# Shaping a nanobody against a peptidyl-prolyl cis-trans isomerase

The starting design is a 113-residue nanobody that meets its target, a peptidyl-prolyl cis-trans isomerase, mainly through its three CDR loops. All structures and outcomes described here come from computation, not from laboratory measurement.

Target sequence: MSKYESVEARASYGIGLNMGEQLASNPFDGLDIDAVTAGIATAFNKEPSEVAPEDLQAAFEEIQKRMQAQKEEEAKAQIQAGVDFLKENGARDEVTVTDTGLQYEVLAEGEGESPTAEDKVKVHYHGTFIDGQVFDSSVQRGEPVEFPANGVIAGWTEALQLMKPGSKFKLAVPHQLAYGEQGAGGAIPPYTTLCFEVELLEVVK

Starting nanobody: QVQLQESGGGLVQPGGSLRLSCAASGTISGLFSVGWYRQAPGKERELVASIVLDNATNYAESVEGRFTISRDNVKNTLYLQMNSLKPEDTAMYYCRDYLSGSWGQGTQVTVSS

Here is the predicted structure of the unmutated complex.
């Protein structure tokens, strides 16, 4: 039997779960859940704080400063990893580096006219991080996709206009031509360089 | 361990509209590349619409112009707005999160007079 048998106890426990989930989504290093719980009880019972207001403010300011510094250090590391990868990849004879910094290698050359930015294209793609980990792949799904060439990240829009139907390119895409400072939905971290193999199956229209 | 739950299906007359929802849980990264699929009786499951590479939308030819896929990453929810429904759209509709490979359990859409 659960010790939370009453409606009141279960509801109270649910409140605690929601608060805990919120804290766990972005905890600072060293977060003390017992101290958080004690503060909740103190405030609920209208008891005086055991920590002076100025000490609380100073503590919050220091934690915010540490979190910001950590975020900046992580961004610098991510940017540097991408820069190092692109330098090495761009030095390969097979790779063309365009004026935007997009890098591509032609794995297969197709025939016909390249799409304009407004044309709809049908592609297969395989997207990885620079360490080879897959983040998105139509190839693995066995399902090609169709969309306007200008409805994708800038590096793709540029690459697609260099491709002919039947072409297959290997891309290295600087973060500025991908998801940039913001990243994408937690799946793509900020400042992430990405790799793709893109096969242009067909230009539609 | 992404878990997906569809809702919003039902019975509707031809020409009507429905909005399907797919609520995702168990993901820290949110939804990135996702799709709606459908399966009519006696047929294979087919792609209806997808969002890939975070923001590129793709539609099956049979639904283009009538259906709209969208996503709300604050709510971790994928949507399919279905307008101008036809009897041929009758099917069980499933959502899929591509990163995890997870499928929902499905929601029935029936278009009949």
């Amino acid at each position: 039997m659960s010790k939370y048998e009453s409606v009141e106890a279960r509801a109270s426990y649910g409140i605690g779960l929601n608060m805990g989930e919120q804290l766990a989504s972005n905890p600072f290093d060293g977060l003390d859940i017992d101290a958080v719980t004690a503060g909740i009880a103190t405030a609920f019972n209208k008891e005086p704080s055991e920590v002076a207001p100025e000490d609380l403010q100073a503590a919050f300011e220091e934690i915010q400063k540490r979190m910001q510094a950590q975020k900046e250090e992580e961004a610098k590391a991510q940017i540097q990893a991408g820069v190092d990868f692109l330098k090495e990849n761009g030095a390969r004879d097979e790779v063309t580096v365009t004026d935007t910094g997009l890098q591509y290698e032609v794995l297969a050359e197709g025939e016909g006219e390249s799409p304009t930015a407004e044309d709809k294209v049908k592609v297969h793609y395989h997207g990885t991080f620079i360490d080879g980990q897959v983040f998105d792949s139509s190839v693995q799904r066995g399902e090609p996709v169709e969309f306007p060439a200008n409805g994708v990240i800038a590096g793709w829009t540029e690459a697609l206009q260099l491709m002919k139907p039947g072409s297959k390119f290997k891309l290295a895409v600087p973060h500025q031509l991908a998801y940039g400072e913001q990243g994408a939905g937690g799946a793509i971290p900020p400042y992430t360089t990405l790799c793709f193999e893109v096969e242009l199956l067909e230009v539609v229209k | 361990q992404v878990q997906l739950q569809e809702s919003g299906g039902g019975l509707v007359q031809p020409g009507g509209s429905l909005r399907l929802s797919c609520a995702a849980s168990g993901t820290i990264s949110g939804l990135f590349s996702v799709g709606w699929y459908r399966q009519a009786p006696g047929k294979e499951r087919e792609l209806v619409a997808s969002i890939v590479l975070d923001n590129a939308t793709n539609y099956a030819e049979s639904v283009e112009g009538r259906f709209t896929i969208s996503r709300d990453n604050v709510k971790n929810t994928l949507y399919l707005q279905m307008n101008s429904l036809k009897p041929e759209d009758t099917a069980m509709y499933y959502c899929r999160d591509y990163l995890s490979g997870s499928w929902g359990q499905g929601t029935q859409v029936t278009v009949s007079s």

Residues are numbered sequentially along each chain, without an antibody numbering scheme. In CDR1, F32 nestles among target F135, D136, Y179, A184, A187 and I188. In CDR2, V52 and L53 cover a largely aromatic surface that includes target Y125, F147, W156 and F196. CDR3 rests against target F135 and R141, while framework residues Y37 and E64 pair with target E143 and K120.

Each mutant is built on, and compared with, the working design, meaning the best one so far. Changes always refer to nanobody residues.

## Around the target's 184–188 loop

The first mutant is S29L/R96E. S29 in CDR1 lies against target A187, and R96 in CDR3 grazes target R141. The pair is computed to be strongly unfavorable, and no reliable pose emerges. Either the added bulk or the charge reversal could be responsible.

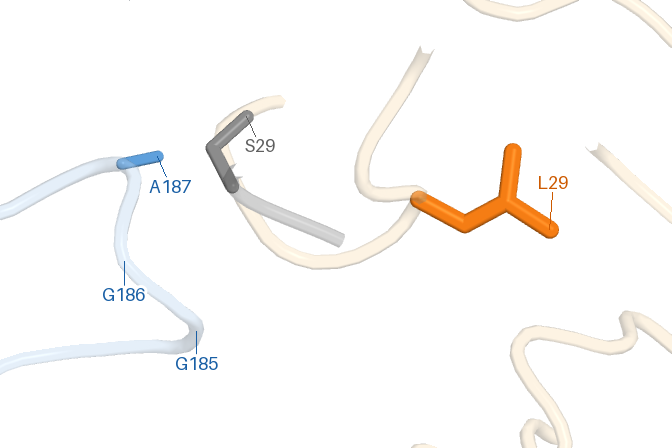
S29L, overlaid on the earlier design's pose near target G185, G186 and A187, with the old side chain gray, the new one orange and target residues blue. Only one of the repeated predictions is pictured each time, with dashes for its possible hydrogen bonds; the description keeps to bonds found in a majority of the models.

D54H replaces a CDR2 aspartate that rests on target Y179 and A184. This change is computed to be favorable. Histidine keeps both contacts and adds a hydrogen bond to the backbone of target G185. A mostly neutral ring probably suits this tyrosine and alanine surface better than a carboxylate, which is costly to shield from water. H54 enters the working design.

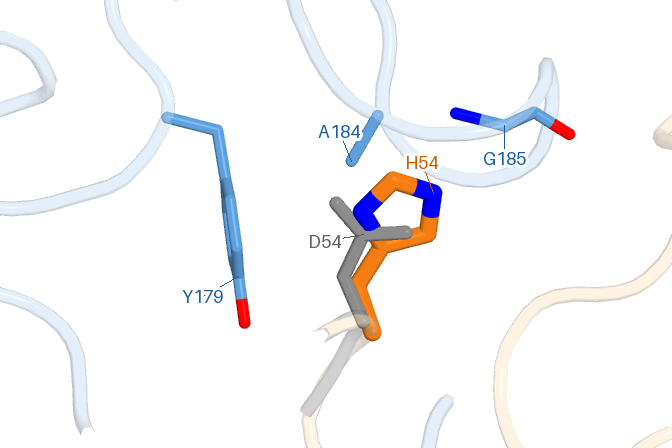
D54H with target Y179, A184 and G185.

S29P/L31Y alters CDR1 twice. S29 now makes backbone hydrogen bonds with target G186 and A187, whereas L31 has no lasting contact. The computed effect is unfavorable. P29 only leans on target G186, Y31 finds no steady partner, and nanobody L53 stops packing on target D136. Proline lacks a backbone NH, which may explain the missing hydrogen bonds, but the tyrosine could also contribute to the result.

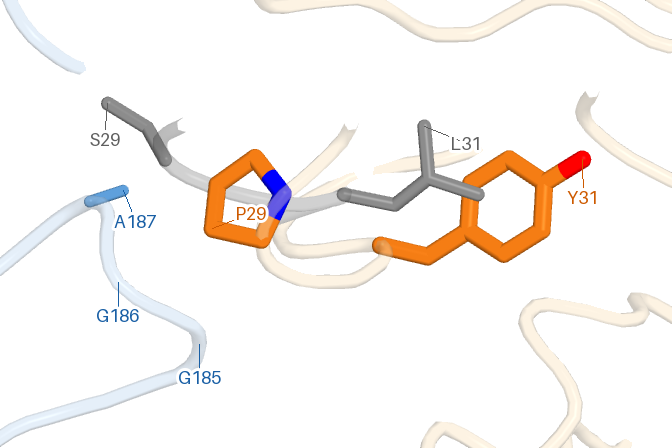
S29P/L31Y with target G185, G186 and A187.

## Facing the target's 135–147 segment

S33K lengthens a CDR1 serine that hydrogen-bonds to target D136. It is computed to be highly unfavorable, leaving the nanobody without a dependable pose. Although lysine complements aspartate in charge, it probably cannot fit where a small hydroxyl already reaches its partner.

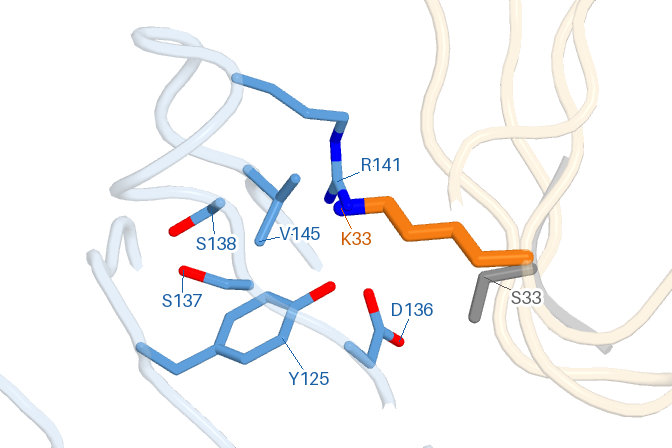
S33K, overlaid on the earlier design's pose, with target Y125, D136, R141 and their neighbors.

In CDR3, Y98 packs on target R141, and L99 brushes target V134 and F135. Changing both, as Y98R/L99M, gives a mutant computed to be very unfavorable. R98 forms a salt bridge with target E143 but sits close to the positive R141, and M99 makes only glancing contacts. Elsewhere, nanobody R96 also pairs with target E143, while L53 lets go of target D136. Repulsion in place of aromatic packing is a plausible cause, though the two changes are not separated.

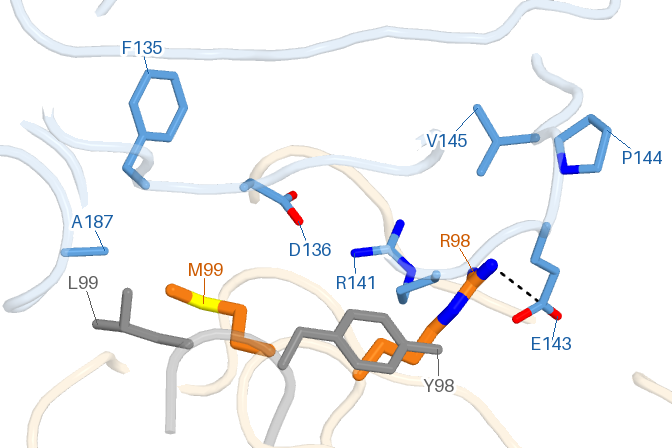
Y98R/L99M with target F135, D136, R141, E143 and nearby residues.

N58V removes a CDR2 amide from a residue that packs on target V145 and hydrogen-bonds to the backbone of target E146. The result is computed to be strongly unfavorable. Valine retains the packing but loses the hydrogen bond, which suggests that this target strand needs a polar partner.

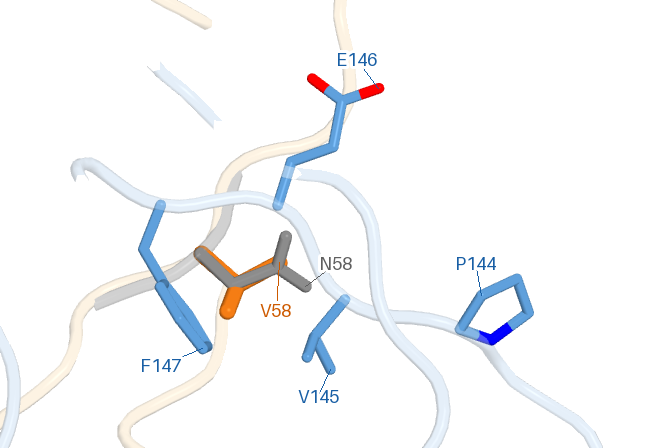
N58V with target P144, V145, E146 and F147.

A56S adds a hydroxyl to the CDR2 alanine lying on target F147. Small as it is, the change is computed to be highly unfavorable, and the complex cannot be modelled with confidence. A plain methyl group may be the better match for the phenyl ring.

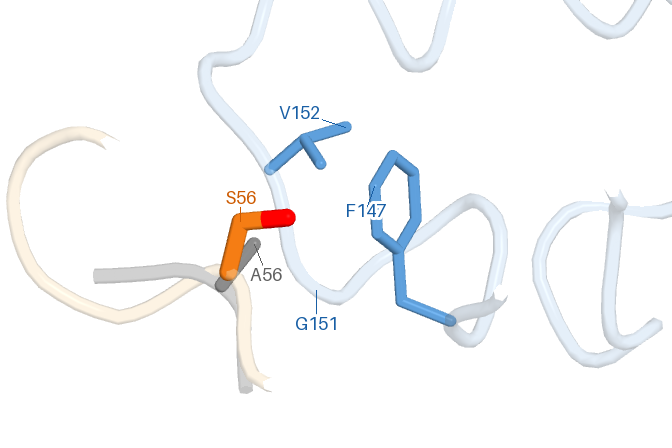
A56S, overlaid on the earlier design's pose, with target F147, G151 and V152.

## The rim of the interface

I28D/T57I changes two peripheral residues. I28 in CDR1 has no consistent contact, and T57 in CDR2 skims target E146 and F147. Together they are computed to be favorable. D28 only grazes target G186, and I57 only grazes target F147 and P148.

The larger differences lie elsewhere. Nanobody N58 leaves target V145 to pack on E146 and hydrogen-bond to K120, nanobody R96 gains a salt bridge with target E143, and L53 loses its contacts with target D136. Similar shifts accompanied Y98R/L99M, so the contacts do not fully explain the gain, and neither change can take sole credit. Both join H54 in the working design.

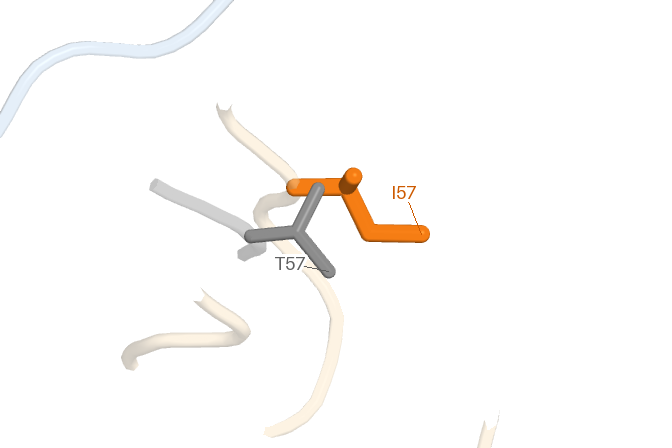
T57I, with no target residue near enough to be drawn.

## Contacts near target D136 and F147

L99R acts on a CDR3 leucine that now packs against target D136. The substitution is computed to be favorable. Arginine keeps that contact, reaches target A187 and hydrogen-bonds to the backbone of target F135, although nanobody S29 loses its bond to target G186 and its packing on A187. A long hydrogen-bond donor seems to suit this spot, and the nearby acid may welcome its charge even though no salt bridge appears. R99 is carried forward.

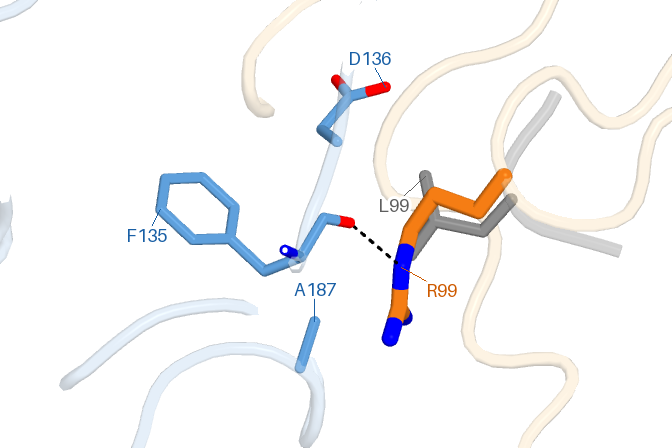
L99R with target F135, D136 and A187.

S33R offers target D136 an arginine in place of the serine that hydrogen-bonds to it. This mutant is computed to be strongly unfavorable and yields no trustworthy pose. Lysine and arginine have now behaved alike, consistent with too little room for a long, positive side chain.

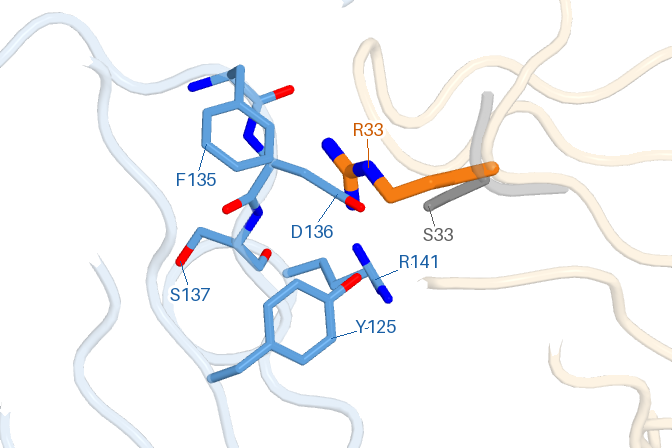
S33R, overlaid on the earlier design's pose, with target Y125, F135, D136, S137 and R141.

A56S returns in the updated working design, where alanine still rests on target F147. Here it is computed to be unfavorable, though less severely than before. Serine stays on the ring and adds a hydrogen bond to the backbone of target G151. That bond apparently does not repay the cost of placing a polar group against a nonpolar surface.

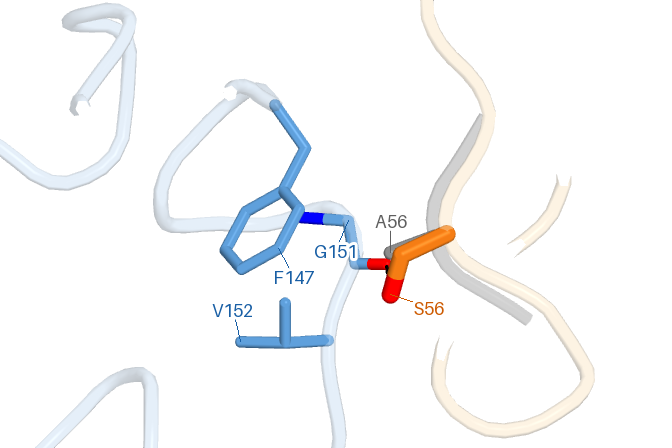
A56S with target F147, G151 and V152.

R99F puts an aromatic ring in place of the arginine that bonds to the backbone of target F135 and touches D136 and A187. The computed outcome is very unfavorable. Phenylalanine packs on target F135 alone, and nanobody S29 regains its contacts with target G186 and A187 without rescuing the mutant. As with leucine, the side chain cannot donate a hydrogen bond, which probably matters more here than nonpolar packing.

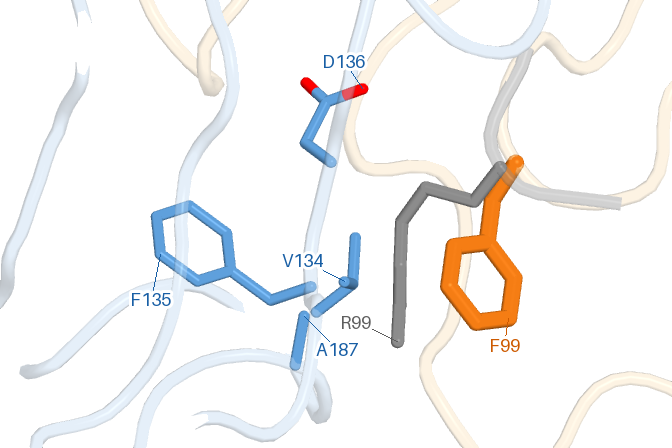
R99F with target V134, F135, D136 and A187.

## The surface around target Y179

F32I shrinks the CDR1 residue that spans target F135, D136, Y179, A184, A187 and I188. It is computed to be unfavorable. Of these partners isoleucine reaches only A187, which nanobody S29 now also touches and R99 no longer does. Hydrophobicity alone seems insufficient, since the shorter, branched side chain cannot fill the space of the ring.

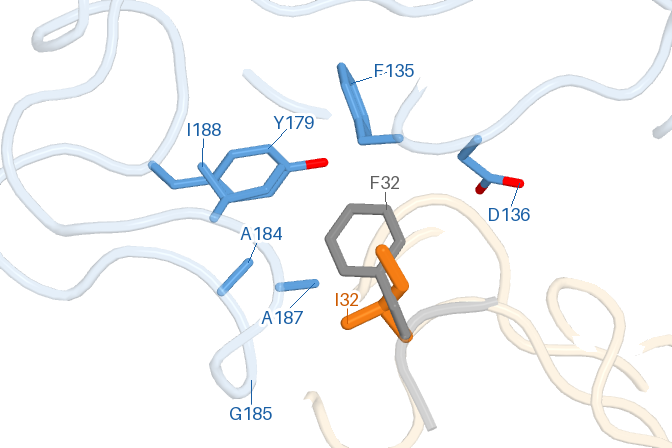
F32I with target F135, D136, Y179, A184, G185, A187 and I188.

N55E introduces a charge at a CDR2 position in faint contact with target G151 and Y179. The change is computed to be roughly neutral. Glutamate packs on target V152, but this peripheral contact appears to add little. The working design keeps N55.

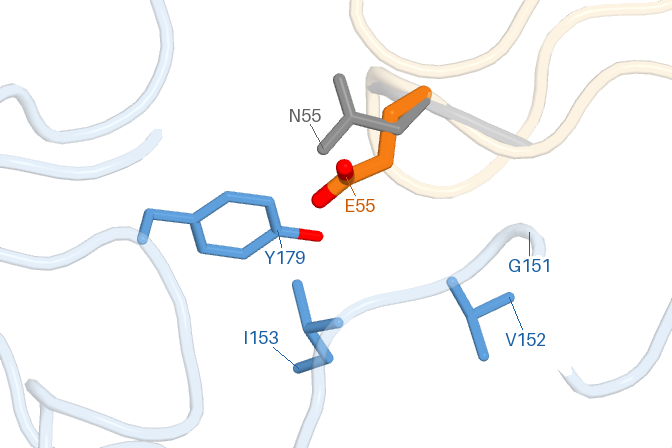
N55E with target G151, V152, I153 and Y179.

## The charge pair at target E143

R96E, now on its own, reverses the CDR3 charge that forms a salt bridge with target E143. It is computed to be strongly unfavorable. E96 has no stable contact, and the nanobody adopts a different pose. Losing the bridge and setting one acid near another probably both count. This change may also have harmed S29L/R96E, although the starting design had no such bridge to lose.

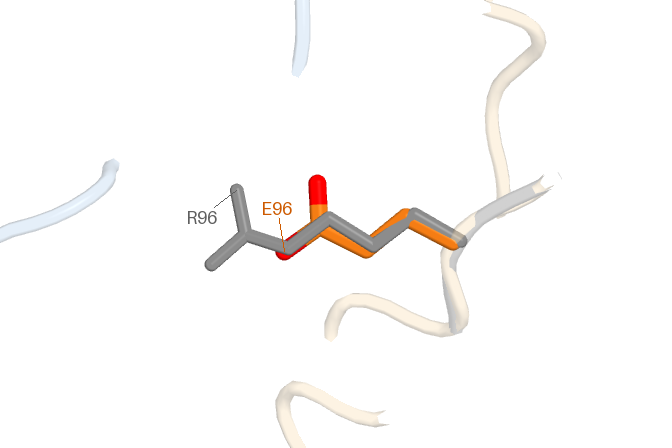
R96E, with the old binder overlaid on the new pose and no target residue near enough to be drawn.

## What the target asks of a binder

The best design overall carries I28D, D54H, T57I and L99R. It is computed to be far more favorable than the start, and its interface is predicted with confidence.

Final nanobody: QVQLQESGGGLVQPGGSLRLSCAASGTDSGLFSVGWYRQAPGKERELVASIVLHNAINYAESVEGRFTISRDNVKNTLYLQMNSLKPEDTAMYYCRDYRSGSWGQGTQVTVSS

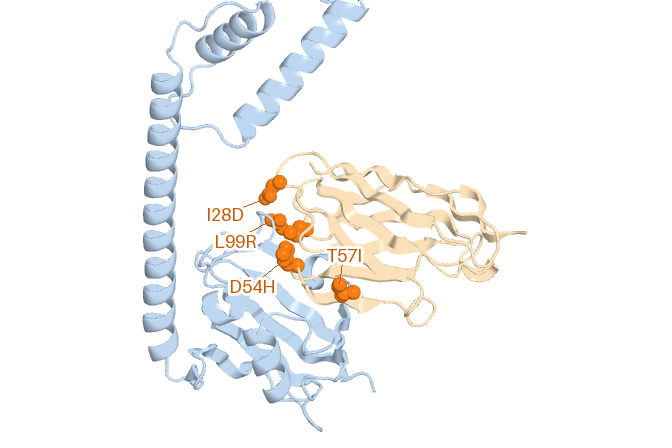
The final complex, with the target pale blue, the nanobody pale orange and side chains that differ from the start as orange spheres.

The predictions favor a ring-rich, largely nonpolar center. Nanobody F32 fills the space between target F135 and the 184–188 loop, H54 lies on target Y179, and the small A56 meets target F147. V52 and L53, which were never varied, cover target V145, F147, Y125 and W156.

Around this center, the predictions favor well-placed polar groups: a small S33 for target D136, an amide at 58 for target K120 and E146, and arginines at 96 for target E143 and at 99 for the F135 backbone. Y98 against target R141 looks worth keeping, and D28 and I57 are supported only as a pair.

The predictions argue against long basic residues at 33, a hydroxyl at 56, an acid at 96, isoleucine at 32, valine at 58 and phenylalanine at 99. Proline at 29 and arginine at 98 are suspect but were never tested alone. Against this target, an added hydrogen bond or salt bridge appears to help only when the whole side chain suits its surroundings.